Side-chain swaps in a minibinder against a BadM/Rrf2 family regulator

The target is a bacterial BadM/Rrf2 family transcriptional regulator.

Target sequence: MGTATTAGRLIMKLTQFTDFGLRILMYLSYESRQQPVKIIEMAEQFNIPRNHLIKVVNKLAKLGWVHTSRGRYGGVTLAIAPEELKIGQVVGELEESLQLIDCSAGPCAFTLNCGVKSILDRAMLQFMHELNQYTLADVVQGKTRQQIKTMHLSYIATDG

Starting binder sequence: SMEGYTKEQRETIAKIENLIVYIAELKEMIANGDGDLEELKSILRKHQKSLAENIEKLRRLMQ

Folding the sequences together gives this model.
Amino acid sequence: MGTATTAGRLIMKLTQFTDFGLRILMYLSYESRQQPVKIIEMAEQFNIPRNHLIKVVNKLAKLGWVHTSRGRYGGVTLAIAPEELKIGQVVGELEESLQLIDCSAGPCAFTLNCGVKSILDRAMLQFMHELNQYTLADVVQGKTRQQIKTMHLSYIATDG
Amino acid sequence: SMEGYTKEQRETIAKIENLIVYIAELKEMIANGDGDLEELKSILRKHQKSLAENIEKLRRLMQ
């Protein structure tokens, strides 16, 4: 009985765009801020280029998950309760193309009716269903919550 | 008729109120062991200093 050659090295990676979106949402879940969070603060905290972060924030705003406002007292706030935002919703909306296989990318005799693609598409749906068992509130509990609090309180202490 | 506080007085009062909340959160985290103790104590000292400075600022603004 031999070992299957595919065991242990299947890697599926989310984009940096999705990673940054998740980080922004988690950071904004800290509710004790008196003022909205500036984009430059998050850029500094995450060590992410400001222009890239702006693009992610704009997408989150279009999705209705954050509010943005201008001016001295402006910034970014969470627009949805953390308990109402499912992780699968975030991944699904921020990953514009979640495909395990792209039959259009090369010579595939089964392009019109591909059984492997059909099986992988169903597996992707199960993956997304599993992610949707968890909310943003679930992710930002325990030690993660304490790390987020520390990040905010440290920043406020050095900025003021 | 001038009733209530100036904008600067209101901003200073709000900052003091926020600092009180942040200091309470830091003290709770330290008491519970929720993070790196020396890091949390350093952050706490900075907030306590800021609180003292803003209380003095408000005292001057109220004269």
């Amino acid at each position: 009985m031999g070992t299957a050659t595919t065991a242990g090295r299947l890697i599926m990676k989310l984009t940096q765009f999705t990673d940054f979106g998740l980080r922004i949402l988690m950071y904004l879940s800290y509710e004790s801020r008196q003022q909205p969070v500036k984009i430059i603060e998050m850029a500094e905290q995450f060590n992410i280029p400001r222009n890239h972060l702006i693009k992610v924030v704009n997408k989150l705003a279009k999705l209705g998950w954050v509010h943005t406002s201008r001016g001295r007292y402006g910034g970014v706030t969470l627009a949805i309760a953390p308990e109402e935002l499912k992780i699968g919703q975030v991944v699904g909306e921020l990953e514009e193309s979640l495909q395990l296989i792209d039959c259009s990318a090369g010579p595939c005799a089964f392009t019109l009716n591909c059984g492997v693609k059909s099986i992988l598409d169903r597996a992707m749906l199960q993956f997304m269903h599993e992610l949707n068992q968890y909310t943003l509130a679930d992710v930002v509990q325990g030690k993660t919550r304490q790390q987020i609090k520390t990040m905010h309180l440290s920043y406020i202490a050095t900025d003021g | 008729s001038m009733e209530g506080y100036t904008k600067e007085q209101r901003e200073t009062i709000a900052k003091i109120e926020n600092l009180i909340v942040y200091i309470a959160e830091l003290k709770e985290m330290i008491a519970n062991g929720d993070g790196d103790l020396e890091e949390l104590k350093s952050i706490l000292r900075k907030h306590q200093k800021s609180l003292a400075e803003n209380i003095e600022k408000l005292r001057r603004l109220m004269q």

Nothing here is measured in a lab: the structures are computer predictions, and so is every effect called from them.

The first mutant changes Asn18 to Tyr in the binder's first helix and His47 to Asn in its second. It would seem that these swaps leave predicted affinity far lower than that of the starting design, which is the first baseline. In that design, Asn18 rests against target Gln34, while His47 hydrogen bonds to the backbone of target Leu153 and lies against target Ile156 and Ala157. The mutant cannot be placed reliably on the target. A smaller Asn may fail to supply both the hydrogen bond and the ring packing of His, although the two swaps are not separated here. Neither is kept.

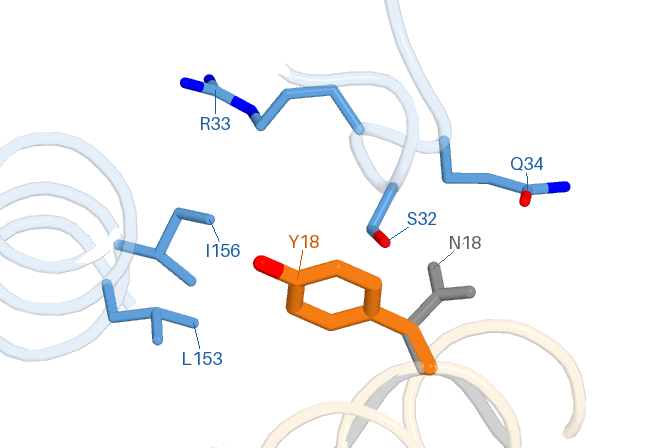
Asn18 to Tyr laid onto the starting pose, with the old side chain in gray, the new one in orange, and target residues including Ser32, Arg33 and Gln34 in blue. Each close-up shows one of several predicted models, with close polar atoms joined by dashes; the text follows the consensus of the predictions, so the two can differ.

Swap Lys7 to Val in the first helix and Asp34 to Glu in the loop between the helices, and the binder ends up with stronger predicted binding. Lys7 only grazes target Tyr73, and Val7 has no lasting contact. Glu34 lies against target Gln146, as Asp did. Elsewhere, the backbone of binder Gly35 gains a hydrogen bond to target Gln146, and binder Glu25 gains a salt bridge to target Lys149 and packing against target Leu153. In exchange, binder Tyr22 lets go of target Ser32, and binder Met29 of target Gln146. The longer Glu may let the loop settle differently, but either swap could be responsible. This mutant becomes the baseline.

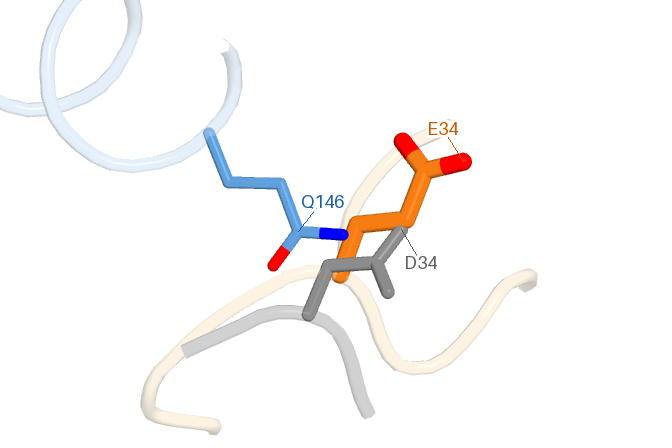
Asp34 to Glu beside target Gln146.

Changing Leu26 to Arg and Ile43 to Val in the binder produces far looser predicted binding than the baseline. Leu26 on the first helix and Ile43 on the second both press against target Leu153, and Ile43 also meets target Ser154. No dependable pose emerges for the mutant. Putting a charge beside the target's leucine while trimming its other hydrophobic partner plausibly spoils this nonpolar patch. The baseline stays.

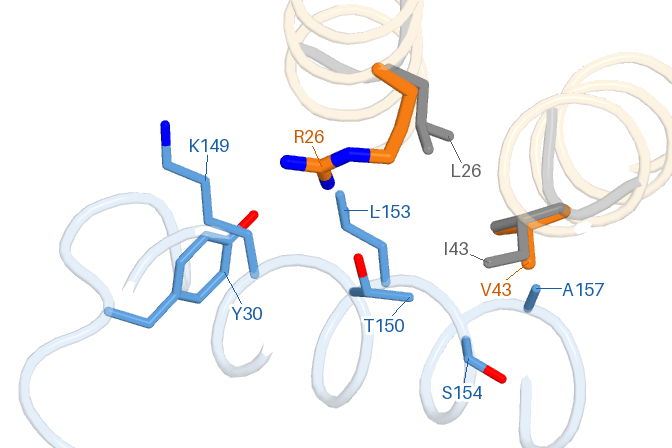
Leu26 to Arg and Ile43 to Val overlaid on the baseline pose, near target Lys149, Thr150, Leu153 and Ser154.

With Lys15 to Ala and Tyr22 to Glu introduced in the first helix, the binder's computed affinity falls steeply. In the baseline, Lys15 hydrogen bonds to the backbone of target Gly160, and Tyr22 covers target Leu153 and Ile156. The mutant's position is uncertain, so the explanation rests on chemistry: an Ala side chain cannot hydrogen bond, and a carboxylate is a poor substitute for an aromatic ring against hydrophobic side chains. Both swaps are dropped.

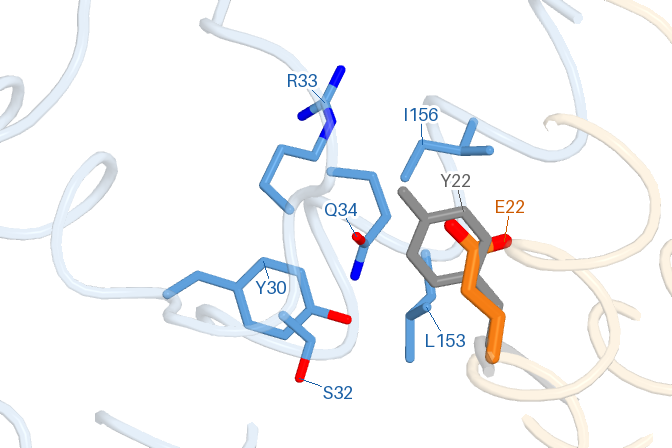
Tyr22 to Glu overlaid on the baseline pose, among target Ser32, Gln34, Leu153 and Ile156.

Carrying Met29 to Glu and Glu34 to Gln, the binder is predicted to bind far worse than the baseline. Met29, late in the first helix, lies along target Lys149, and the loop's Glu34 sits against target Gln146. Glu near a lysine might look attractive, yet the mutant finds no convincing pose. Met may be serving as a nonpolar partner for the hydrocarbon stem of the lysine, though the loss of charge at binder position 34 could also matter. The baseline is unchanged.

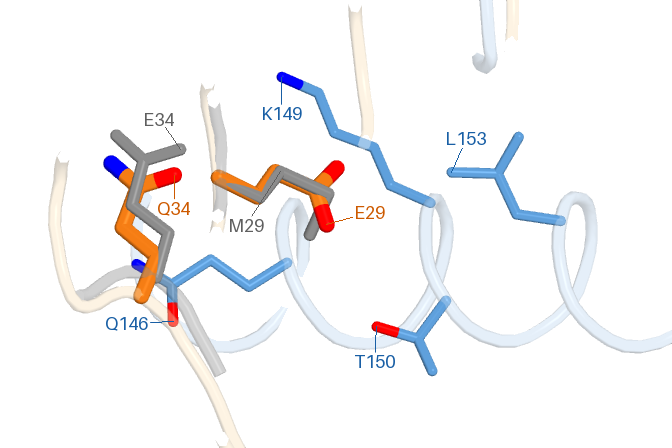
Met29 to Glu and Glu34 to Gln set on the baseline pose, with target Gln146, Lys149, Thr150 and Leu153.

Next come Tyr22 to Asn and Glu34 to Ser, which would seem to leave predicted affinity much lower. Both shorten side chains that touch the target, Tyr22 at target Leu153 and Ile156 and Glu34 at target Gln146, and the resulting complex is too uncertain to read. Asn is neutral, so lost packing is a likelier problem at position 22 than charge. Neither swap is carried forward.

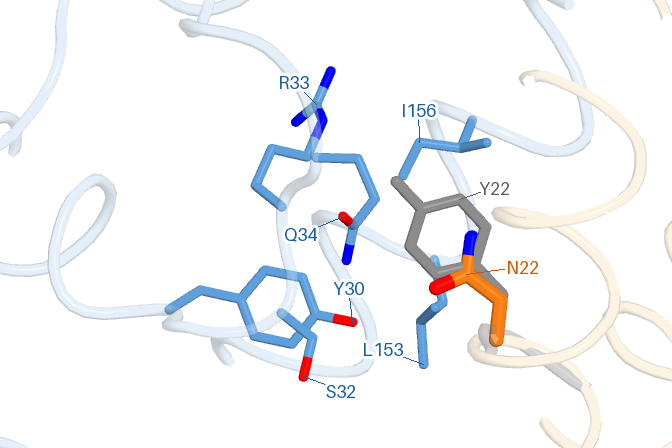
Tyr22 to Asn set on the baseline pose, near target Gln34, Leu153 and Ile156.

Swap Glu11 to Val in the first helix and Glu39 to Arg in the second, and the result is a weaker binder in the prediction. Glu11 forms a salt bridge with target Arg72 and a hydrogen bond with target Tyr73, whereas Val11 merely brushes that tyrosine. Arg39 rests on target Thr150, as Glu did. The lost polar pairing at position 11 is the more visible explanation, although the charge reversal at 39 may contribute. The baseline stands.

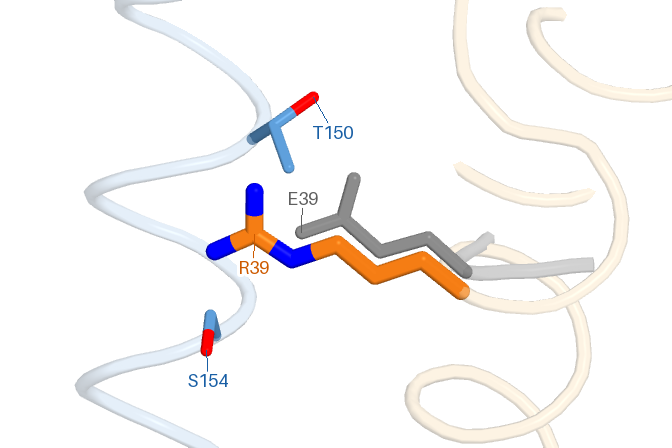
Glu39 to Arg beside target Thr150 and Ser154.

Val21 to Ile with Leu40 to Arg in the binder, when compared with the baseline, produces much looser modelled binding. Val21 in the first helix has no persistent target contact, and Leu40 in the second only skims target Thr150, so the contacts do little to explain why the mutant lacks a reliable pose. Possibly Leu40 helps hold the binder's helices together, a job ill suited to Arg. The pair is set aside.

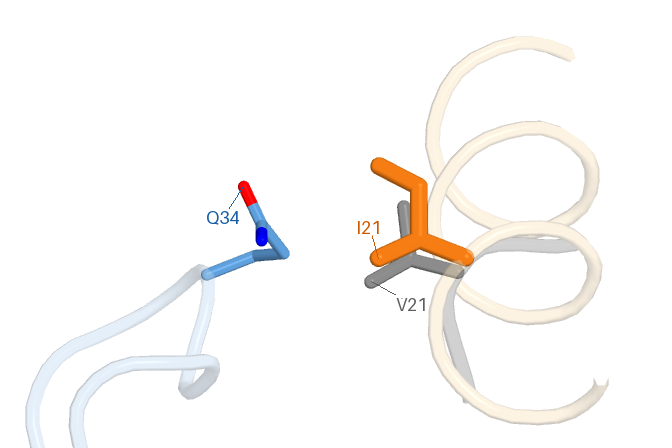
Val21 to Ile overlaid on the baseline pose, next to target Gln34.

With Glu39 to Ser and His47 to Ser introduced in the second helix, the binder's expected affinity drops sharply. In the baseline, Glu39 meets target Thr150, and His47 bonds to the backbone of target Leu153 while touching target Ile156 and Ala157. The mutant has no trustworthy placement. Ser is probably too short to do the work of His, which agrees with the Asn47 mutant, though each includes a second swap. The baseline is retained.

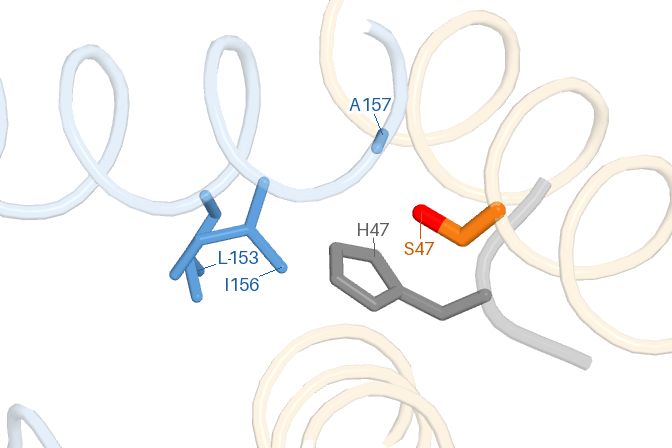
His47 to Ser with target Leu153, Ile156 and Ala157.

Carrying Tyr22 to Glu and Met29 to Gln, the binder is computed to bind much worse than the baseline. Polar groups replace the ring that lies on target Leu153 and Ile156 and the thioether chain that lies on target Lys149, and no clear binding arrangement remains. As in the earlier mutants at these positions, this face of the first helix appears to need nonpolar surface. Neither swap stays.

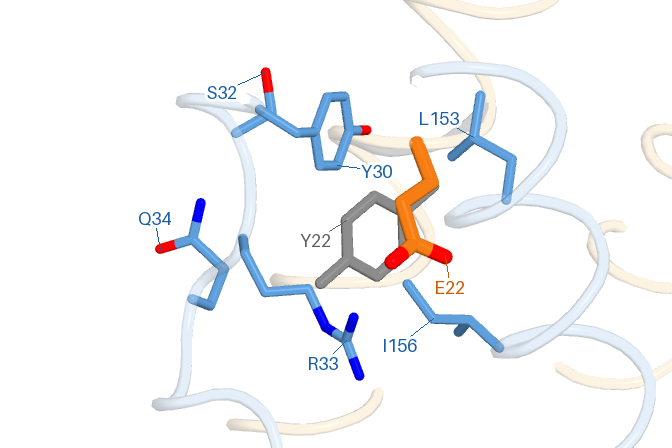
Tyr22 to Glu placed on the baseline pose, with target Tyr30, Gln34, Leu153 and Ile156.

It would seem that Asn18 to Phe and Glu25 to Asp leave modelled affinity far lower. Asn18 simply touches target Gln34. Glu25, further along the first helix, hydrogen bonds to target Tyr30 and Ser32, pairs with target Lys149, and lies against target Tyr30 and Leu153. Asp keeps the charge but is one methylene shorter, and may not reach these partners together. That remains an inference, since the mutant's pose is unresolved and Phe18 comes with it. The baseline holds.

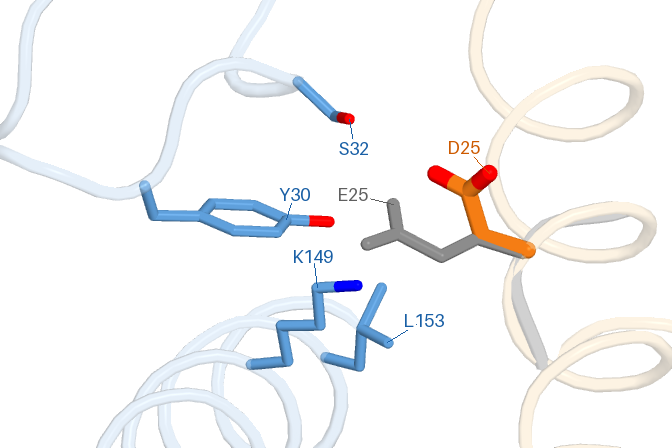
Glu25 to Asp placed on the baseline pose, among target Tyr30, Ser32, Lys149 and Leu153.

Swap Glu39 to Gln and Arg59 to Ala, both in the second helix, and the design ends up a far stronger predicted binder. Gln39 touches target Thr150 more lightly than Glu did, and position 59 has no regular target contact before or after. The gains appear on the first helix: binder Glu11 now lies against target Tyr73, binder Val21 meets target Gln34, and binder Tyr22 hydrogen bonds to that glutamine's backbone. Binder Glu25 loses its packing against target Leu153, and binder Gly35 its hydrogen bond to target Gln146. The binder may be seated a little differently, but the contacts do not show which swap matters. Both enter the new baseline.

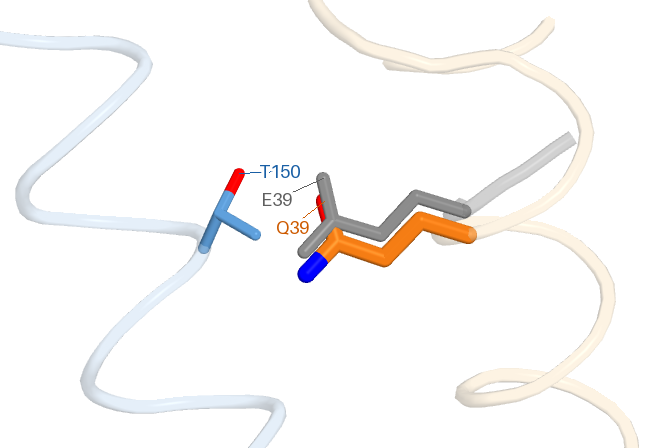
Glu39 to Gln beside target Thr150.

Leu26 to Met with Lys46 to Arg, compared with this baseline, produces far looser computed binding. Met26 still meets target Leu153, and Arg46 in the second helix still meets target Ala157. Binder Gly35 even regains its hydrogen bond to target Gln146, and binder Gln39 settles against target Thr150. The contacts therefore do not explain the loss, a reminder that conservative swaps can keep their partners and still fare poorly. Both are discarded.

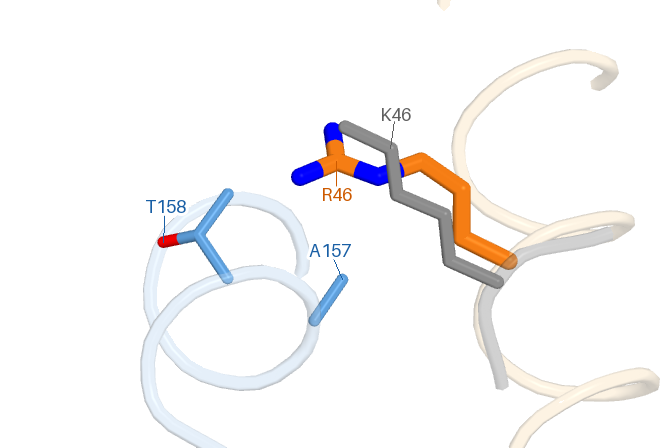
Lys46 to Arg beside target Ala157 and Thr158.

With Leu26 to Phe and Gln39 to His introduced, the binder's predicted affinity falls a long way. In the baseline, Leu26 sits on target Leu153 and Gln39 just reaches target Thr150, while the mutant cannot be positioned with any certainty. Arg, Met and Phe at position 26 have now all appeared in mutants with large predicted losses. This suggests that the shape of Leu matters as well as its hydrophobicity, although none is tested alone. The baseline stays.

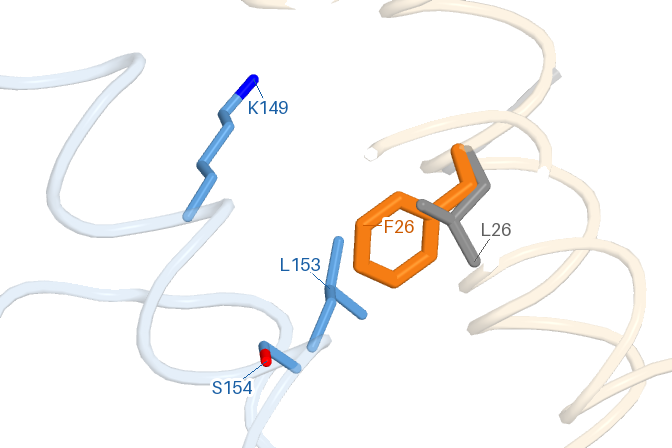
Leu26 to Phe overlaid on the baseline pose, near target Lys149, Leu153 and Ser154.

Carrying Asn18 to Tyr and Val21 to Ile, the binder is expected to bind about as well as the baseline. Both positions keep their contact with target Gln34, and Tyr18 also reaches target Gln35. This target loop seems to accept larger side chains without rewarding them. The result also points to His47 to Asn and Leu40 to Arg as the likelier causes of the earlier losses involving these swaps, though the baseline has changed since. Neither swap is adopted.

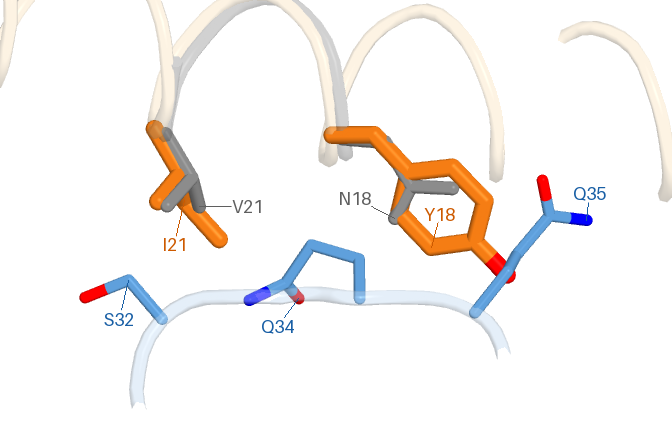
Asn18 to Tyr and Val21 to Ile with target Ser32, Gln34 and Gln35.

Glu17 to Met and Lys27 to His, both in the first helix, would seem to leave computed affinity much lower. Neither position holds a stable contact with the target before or after, so the interface offers no explanation. An effect on the binder's own fold or charge is possible. The baseline is unchanged.

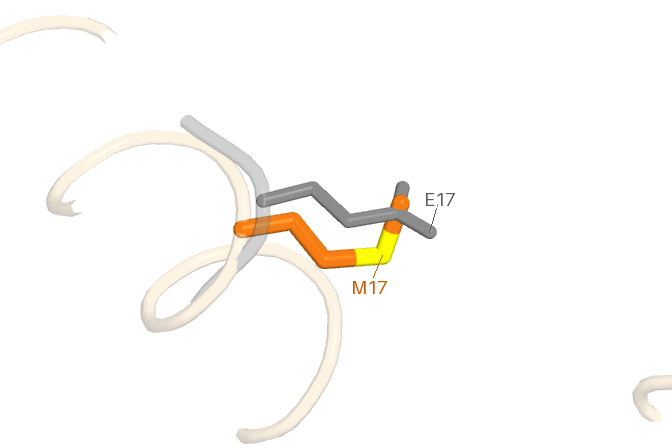
Glu17 to Met, with no target residue near enough to be drawn.

Swap Ala14 to Met and Lys27 to His, again in the first helix, and the binder ends up stronger in predicted affinity. Ala14 has no consistent target contact, whereas the longer Met14 brushes target Gln35, and His27 still makes no lasting contact. So light a touch is a thin explanation for the gain. Because His27 is shared with the previous mutant, the loss there more likely involves Glu17 to Met. Met14 and His27 are both kept.

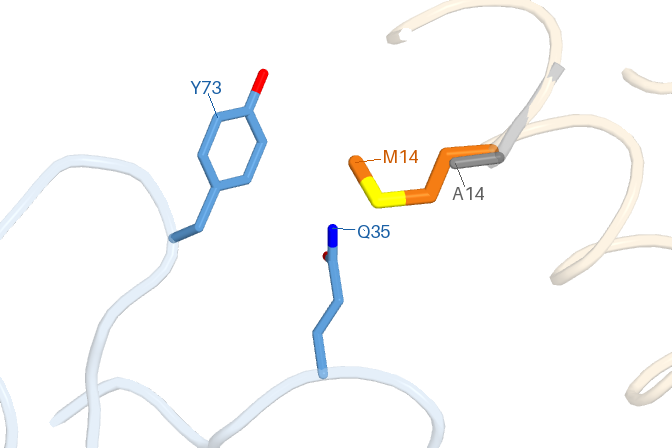
Ala14 to Met near target Gln35 and Tyr73.

This last mutant is the best design overall, with a confidently modelled interface and far better predicted binding than the start. It carries Lys7 to Val, Ala14 to Met, Lys27 to His, Asp34 to Glu, Glu39 to Gln and Arg59 to Ala.

Final binder sequence: SMEGYTVEQRETIMKIENLIVYIAELHEMIANGEGDLEQLKSILRKHQKSLAENIEKLARLMQ

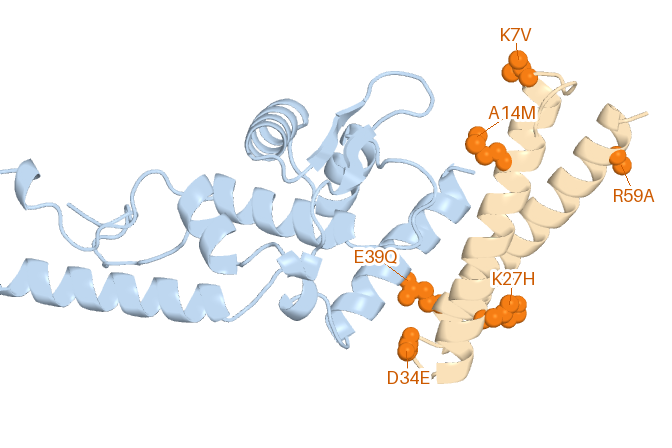
The whole final complex, with the target in pale blue, the binder in pale orange and the side chains that differ from the start as orange spheres.

Against this target, the predictions favor a closely fitted nonpolar surface around target Leu153 and Ile156, supplied by an aromatic Tyr at binder position 22, Leu at 26 and Ile at 43. Binder His47 adds ring packing and a hydrogen bond to the target backbone, binder Lys46 rests on target Ala157, and binder Met29 covers target Gln146 and Lys149. Around this patch they favor long acidic side chains on the binder: Glu25 for target Tyr30, Ser32 and Lys149, Glu11 for target Arg72 and Tyr73, and Glu34 beside target Gln146. Neutral Gln at binder position 39, together with Ala59, accompanies the largest predicted gain, while positions 18 and 21 tolerate Tyr and Ile.

The predictions disfavor small or charged replacements for binder Tyr22, polar replacements for Met29, shorter side chains at 25 and 47, loss of the acid at 11, Arg at 40, and every tested departure from Leu26. Since all swaps come in pairs, these preferences are inferred, and they are firmest where several mutants agree.